# Side-chain replacements in a nanobody against a UvrD-like helicase domain

The surface covered by the nanobody is a patchwork of loops, helices and short stretches of strand, with hydrophobic, polar and acidic side chains close together. It belongs to a UvrD-like helicase C-terminal domain-containing protein from Actinomycetes.

Target sequence: MAEAEPVIRAALPDANVPTSIRSTGVPVVHESVSELDSILDAWLAAHNEGIACVIGDPMFQSRPRVRSLTPELSKGLEFDLVVLIDPETFGTGIEGAVDRYVAMTRATQRLVILTSS

Starting nanobody: EVQLVESGGGLVQPGGSLRLSCAASGRTDDIKYMGWYRQAPGKGRELVAGINAGGTRPGYADSVKGRFTISRDNAKNTLYLQMNSLRPEDTAVYYCAFAKSRARAIYEEGYDYWGQGTLVTVSS

Here is the predicted structure of the unmutated complex.
Amino acid sequence: MAEAEPVIRAALPDANVPTSIRSTGVPVVHESVSELDSILDAWLAAHNEGIACVIGDPMFQSRPRVRSLTPELSKGLEFDLVVLIDPETFGTGIEGAVDRYVAMTRATQRLVILTSS
Amino acid sequence: EVQLVESGGGLVQPGGSLRLSCAASGRTDDIKYMGWYRQAPGKGRELVAGINAGGTRPGYADSVKGRFTISRDNAKNTLYLQMNSLRPEDTAVYYCAFAKSRARAIYEEGYDYWGQGTLVTVSS
């Protein structure tokens, strides 16, 4: 959640970022995109219920308990784990910032940000 | 204002290879994802390979995994698709497509620029 606030403020003129996003307490983890499968496998093994969502990997195929969605299609949904792939590549300007914000706020337990190296 | 031109299609025997090229012109600095789609006769378009702008995370449809390789040459502003071990079911018009948003590139409507297509025919 802290990762989303600076981007939103820069992209939204005169808008205040809601403090409830900062206060959710959802842990944010940063890793390499190479860790995607191991992170999902570990999370699925540690949790026998709950749904994960991967956002930002167009070739990722949904599987049981793991969805692959756009930020737009994730709107209004919540997931126990959200994994964002290279969120800097979601686009530039306000449209990209809104996409990053929507995607980041879908997580209820953990947000993982993966970057390519 | 980005224009994409595919080349490299043609007739090839099963088991053969072709390399498709997609030359991009115009400003591509805001492109975040690039892909190759194909459309077989009577079928819809399908994304067969995609890659991020940095060229470090290629991905493939199951039907082409291990046979096709996507790559980008940033110096030439060109996207490639190396197609090996070609099969008759790979016969299609192949299109390259560029997207400004990686997150939206799951669906063909999320791509901002498209080439005209190049025909690949795999036949003995």
């Amino acid at each position: 959640m802290a990762e989303a606030e600076p981007v939103i403020r820069a992209a939204l003129p005169d808008a205040n970022v809601p403090t409830s996003i900062r206060s959710t307490g959802v842990p944010v983890v940063h890793e390499s995109v190479s860790e995607l499968d191991s992170i999902l496998d570990a999370w699925l093994a540690a949790h026998n219920e709950g749904i994960a969502c991967v956002i930002g990997d167009p070739m990722f195929q949904s599987r049981p308990r793991v969805r692959s969605l756009t930020p737009e299609l994730s709107k209004g949904l919540e997931f126990d784990l959200v994994v964002l792939i290279d969120p800097e590549t979601f686009g530039t300007g306000i449209e990209g910032a809104v996409d990053r914000y929507v995607a980041m706020t879908r997580a209820t337990q953990r947000l993982v940000i993966l970057t390519s190296s | 204002e980005v224009q994409l031109v595919e080349s490299g299609g043609g007739l090839v025997q099963p088991g053969g290879s072709l390399r498709l090229s997609c030359a991009a012109s115009g400003r591509t600095d805001d492109i975040k994802y690039m892909g190759w789609y194909r459309q077989a006769p009577g079928k819809g378009r399908e994304l067969v390979a995609g890659i991020n702008a940095g060229g470090t995370r290629p991905g493939y449809a199951d039907s082409v995994k291990g046979r096709f390789t996507i790559s980008r040459d940033n110096a030439k502003n060109t996207l490639y698709l190396q197609m090996n071990s070609l099969r008759p079911e790979d016969t299609a018009v192949y299109y390259c497509a560029f997207a400004k948003s990686r997150a939206r590139a799951i669906y063909e409507e999320g791509y901002d620029y498209w080439g005209q297509g190049t025909l690949v025919t795999v036949s003995s």

All structures and outcomes here come from a prediction model, not from measurement, and real binding may differ. Residues are numbered sequentially along each chain, without an antibody numbering scheme. Each variant is compared with its parent, the best design up to that point. The model cannot place the starting nanobody on the target with confidence.

## Arg104Met

Arg104Met, in CDR3, is expected to reduce affinity. It exchanges a positive charge for a flexible hydrophobic chain, but neither design is placed reliably enough to tie the loss to a contact. The nanobody keeps Arg104.

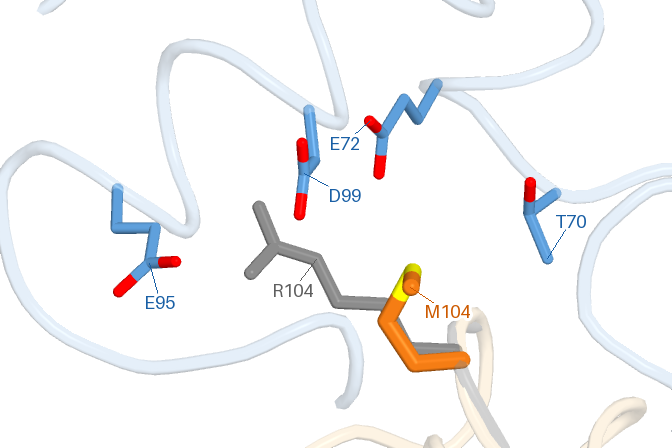
Arg104Met, with the old side chain in gray, the new one in orange, and target Thr70, Glu72, Glu95 and Asp99 in blue. In every panel, a dashed line is a polar contact in that particular model; the description keeps to bonds found in a majority of the models.

## Tyr33Asp

The CDR1 variant Tyr33Asp scores below the parent. A short acid takes the place of an aromatic ring, and with both binding modes uncertain, no contact explains the drop.

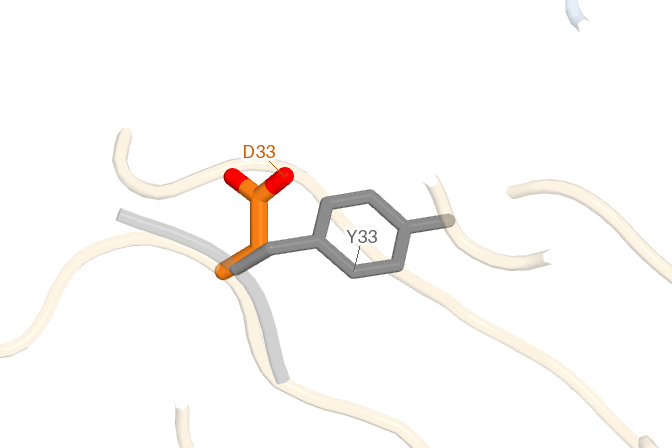
Tyr33Asp, with the old binder laid onto the new pose and no target residue near enough to draw.

## Ala105Leu

Ala105Leu is predicted to weaken binding. The added hydrophobic bulk in CDR3 leaves the nanobody without a well-defined position on the target.

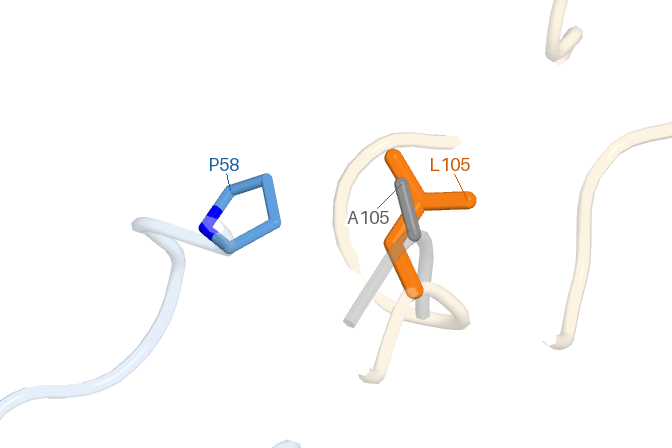
Ala105Leu beside target Pro58.

## Gly50Phe

With Gly50Phe in CDR2, the nanobody is less likely to bind, by the model. A large ring may be hard to accommodate where there was no side chain, although the complex is too uncertain to confirm this.

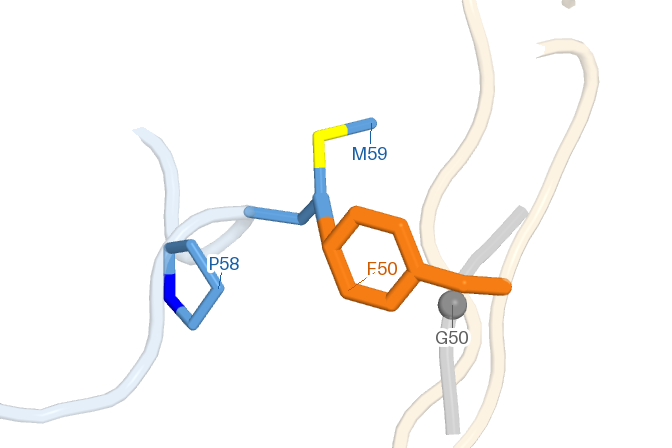
Gly50Phe with target Pro58 and Met59.

## Ala105Asn

The Ala105Asn variant is expected to be a weaker binder. Its placement is also unresolved. Polar and hydrophobic replacements both fall below alanine at this CDR3 position, which suggests that small size matters.

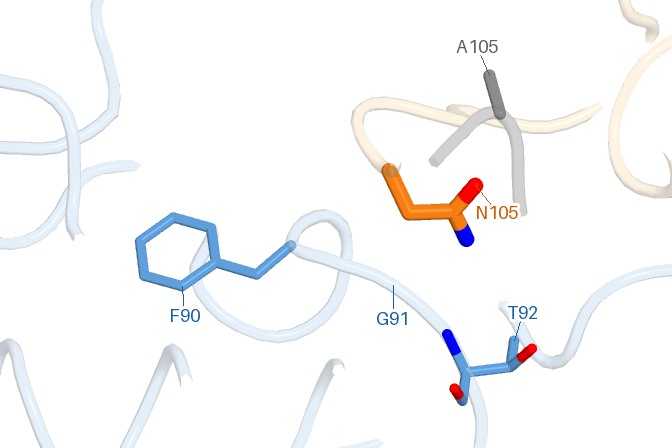
Ala105Asn near target Phe90, Gly91 and Thr92, with the old binder laid onto the new pose.

## Thr56Ser

Thr56Ser scores about level with the parent. This CDR2 replacement keeps the hydroxyl and removes only a methyl group. It does not settle the binding mode and is not retained.

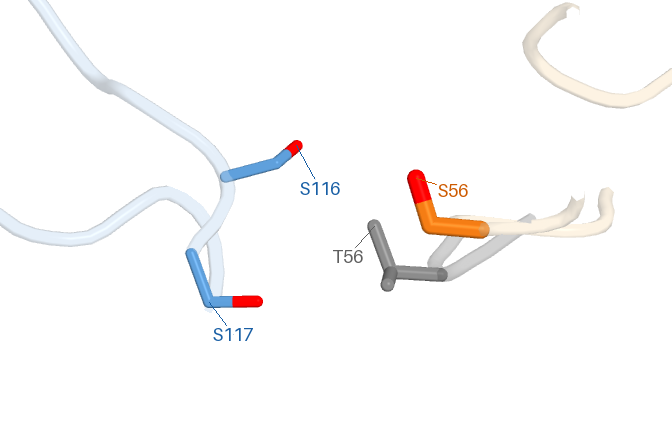
Thr56Ser with target Ser116 and Ser117.

## Ser101Val

In CDR3, Ser101Val is expected to reduce affinity. A branched hydrophobic group displaces the hydroxyl, but there are no dependable contacts to compare. The starting design remains the parent.

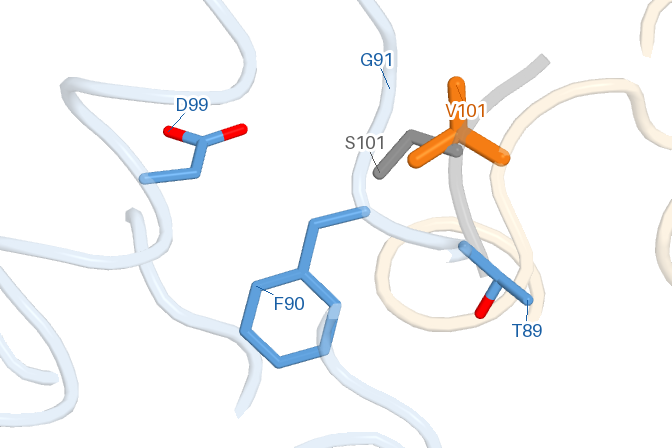
Ser101Val among target Thr89, Phe90, Gly91 and Asp99.

## Tyr33Leu, Arg102Thr and Tyr107His

Together, Tyr33Leu in CDR1 and Arg102Thr and Tyr107His in CDR3 are predicted to strengthen binding greatly. The nanobody now takes up a defined position. Its Thr102 lies against target Thr89, with hydrogen bonding between the two backbones and also through the side chains. Leu33 rests on target Pro58, while His107 only grazes target Leu73.

The close polar fit makes Thr102 a plausible contributor, but no replacement is tested alone, so the gain belongs to the set. All three are carried forward.

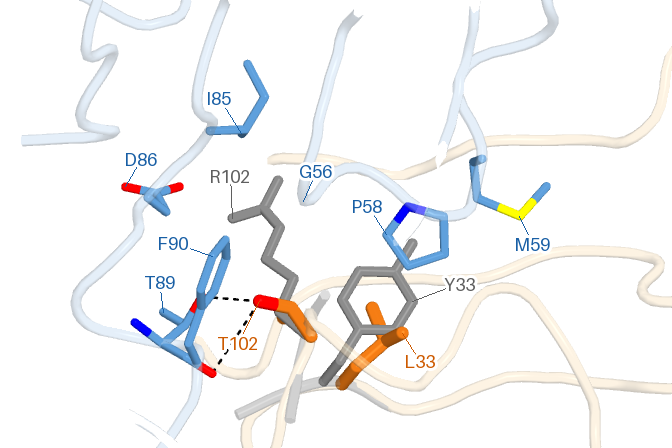
Arg102Thr and Tyr33Leu with target residues including Pro58, Met59, Thr89 and Phe90.

## Arg57Tyr

Arg57Tyr, in CDR2, scores far below the new parent. The nanobody's Arg57 lies against target Val33 and forms a salt bridge with target Asp57, whereas the tyrosine variant cannot be placed reliably. Tyrosine offers packing surface but no positive charge, so the ion pair appears to help anchor the complex. Arginine stays.

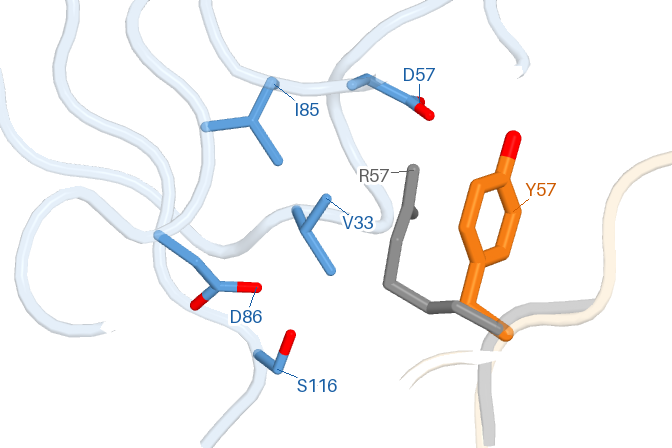
Arg57Tyr laid onto the earlier design's pose, with target Val33, Asp57, Ile85, Asp86 and Ser116.

## Ile106Tyr

The CDR3 replacement Ile106Tyr is expected to enhance affinity by a large margin. Isoleucine makes only packing contacts, with target Pro58 and Thr70. Tyrosine keeps these, extends the packing to target Asp57 and Leu69, and hydrogen bonds to the target backbone at Gly56, Asp57 and Leu69.

A ring tipped with a hydroxyl probably suits this site because it can cover nonpolar surface while reaching exposed peptide groups. The gain comes even though the nanobody's Arg104 stops packing against target Glu95. This variant becomes the parent.

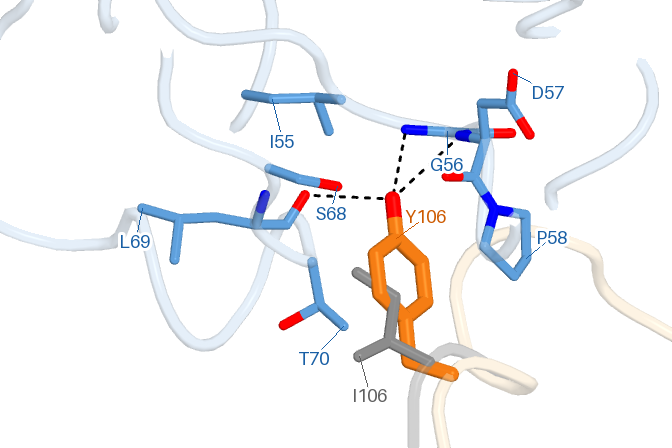
Ile106Tyr with target Gly56, Asp57, Pro58, Leu69, Thr70 and their neighbors.

## Arg57Tyr alongside Tyr106

Made in the parent carrying Tyr106, Arg57Tyr is predicted to weaken binding sharply. Removing the arginine again gives up the salt bridge to target Asp57 and the contact with target Val33, and the binding mode becomes uncertain. The improved CDR3 evidently cannot compensate, and Arg57 is kept.

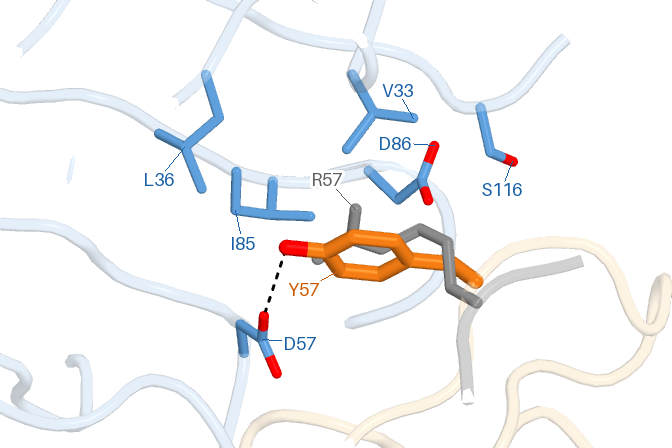
Arg57Tyr with target residues including Val33, Leu36, Asp57 and Asp86.

## Leu33Trp

The Leu33Trp variant is expected to be a stronger binder. Leucine at this CDR1 position rests on target Pro58 alone, while tryptophan spans Pro58 and Met59. The nanobody's Ala105 also settles against target Pro58. The broad indole seems a better match for the nonpolar patch formed by proline and methionine, and Trp33 passes into the parent.

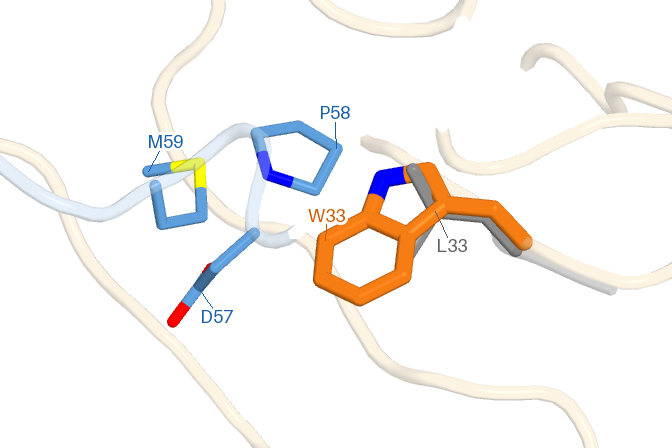
Leu33Trp with target Asp57, Pro58 and Met59.

## Thr56Asn

Thr56Asn leaves predicted affinity essentially unchanged. Threonine only brushes target Ser116 and Ser117, and asparagine adds a hydrogen bond to the backbone of Ser116. A bond at the end of the target chain may gain little over one to water. As with serine, this CDR2 position appears tolerant, and the parent retains Thr56.

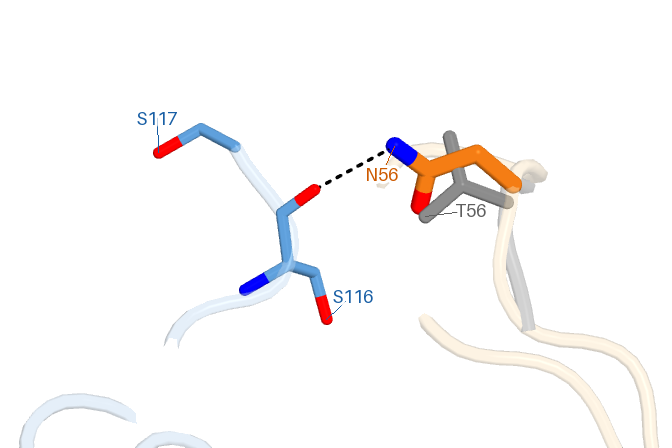
Thr56Asn next to target Ser116 and Ser117.

## Ser101Tyr

Ser101Tyr scores below the parent. Serine sits against target Phe90 and hydrogen bonds to its backbone. Tyrosine loses that bond, although it lies along target Phe90, Gly91 and Thr92 and bonds to Thr92. The wider contact apparently does not make up for a small hydroxyl close to the target backbone, a reading that also fits the valine variant. Ser101 remains in CDR3.

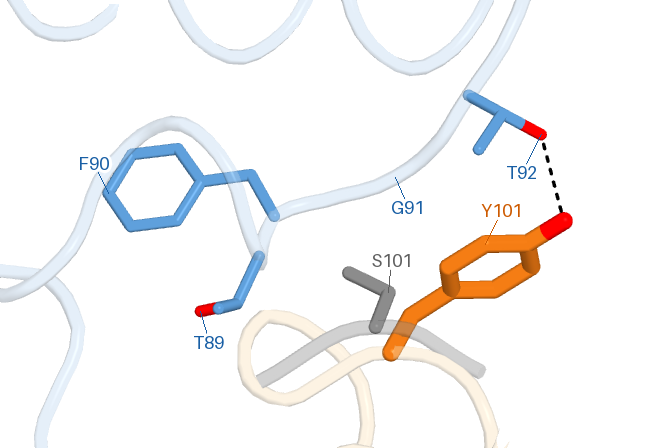
Ser101Tyr with target Thr89, Phe90, Gly91 and Thr92.

## Lys32Tyr, Trp33Tyr and Ser101Pro

Combining Lys32Tyr and Trp33Tyr in CDR1 with Ser101Pro in CDR3 makes the nanobody far less likely to bind, by the model. In the parent, Lys32 leans on target Thr89, Trp33 covers target Pro58 and Met59, and Ser101 bonds to target Phe90. The variant has no dependable placement.

Proline removes the hydroxyl and constrains the loop, and tyrosine offers less surface than tryptophan. Any of the three replacements could contribute, and none is kept.

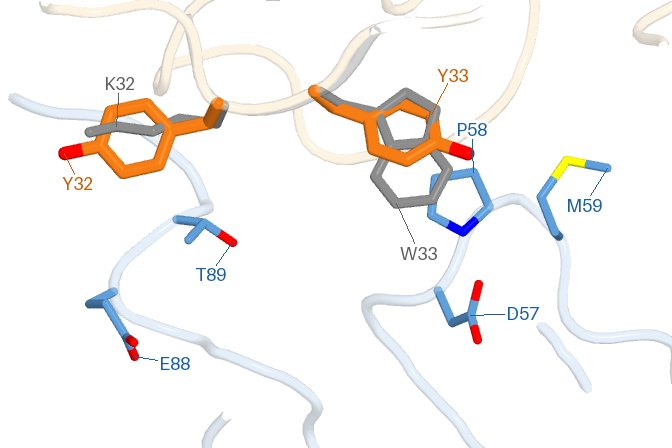
Trp33Tyr and Lys32Tyr laid onto the earlier design's pose, with target Asp57, Pro58, Met59, Glu88 and Thr89.

## Gly50Ala, Thr102Lys and Ala105Thr

Gly50Ala in CDR2, with Thr102Lys and Ala105Thr in CDR3, is expected to reduce affinity substantially. Lys102 keeps the backbone pairing and much of the contact with target Thr89, but loses threonine's additional bond to that residue's backbone. It instead bonds to the target backbone at Gly56 and Ile85 and lies against Gly56 and Pro58.

Meanwhile, Thr105 scarcely reaches target Pro58, where alanine packed. Ala50 loses glycine's faint contact with target Met59, and Trp33 no longer rests on that methionine. Looser packing over this patch may outweigh the new lysine contacts, though the individual effects cannot be separated. The parent is unchanged.

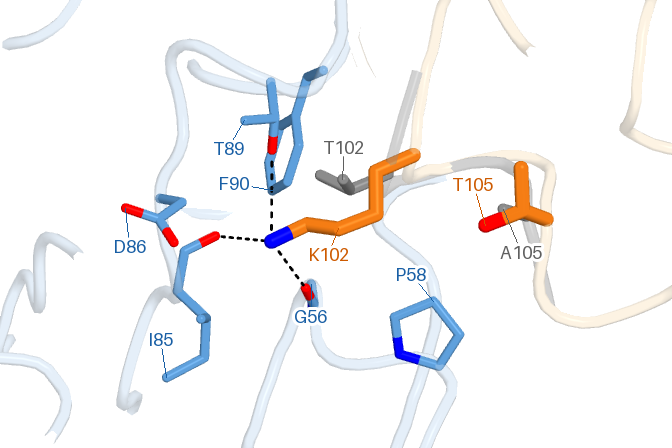
Thr102Lys and Ala105Thr with target Gly56, Pro58, Ile85, Asp86, Thr89 and Phe90.

## The final design

The best design carries Tyr33Trp, Arg102Thr, Ile106Tyr and Tyr107His. It scores far above the starting nanobody, and its interface is predicted with confidence.

Final sequence: EVQLVESGGGLVQPGGSLRLSCAASGRTDDIKWMGWYRQAPGKGRELVAGINAGGTRPGYADSVKGRFTISRDNAKNTLYLQMNSLRPEDTAVYYCAFAKSTARAYHEEGYDYWGQGTLVTVSS

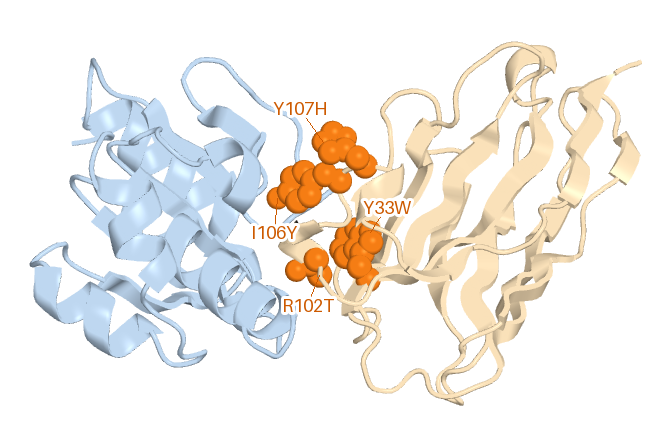
The whole final complex, with the target in pale blue, the nanobody in pale orange and the side chains that differ from the start as orange spheres.

## What the target wants from a binder

The predictions favor a nanobody that grips two target loops. At the loop from Gly56 to Met59, they favor large aromatic side chains: nanobody Tyr106 combines packing with hydrogen bonds to the backbone, and Trp33 covers the proline and methionine, supported by Ala105 and framework Leu47. At target Thr89 and Phe90, they favor the small hydroxyl residues Ser101 and Thr102, although the evidence for threonine comes only from combined replacements. Nanobody Lys32 and Ala103 add packing there.

Positive charges meet the target's acids, with nanobody Arg57 paired to target Asp57, and Arg104 to target Glu95 and Asp99. The predictions argue against removing either arginine, placing an acid at nanobody position 33, or enlarging its residues at positions 50, 101 and 105. Added contacts are not enough in themselves, particularly when they lie at the end of the target chain or come at the cost of an existing bond to its backbone.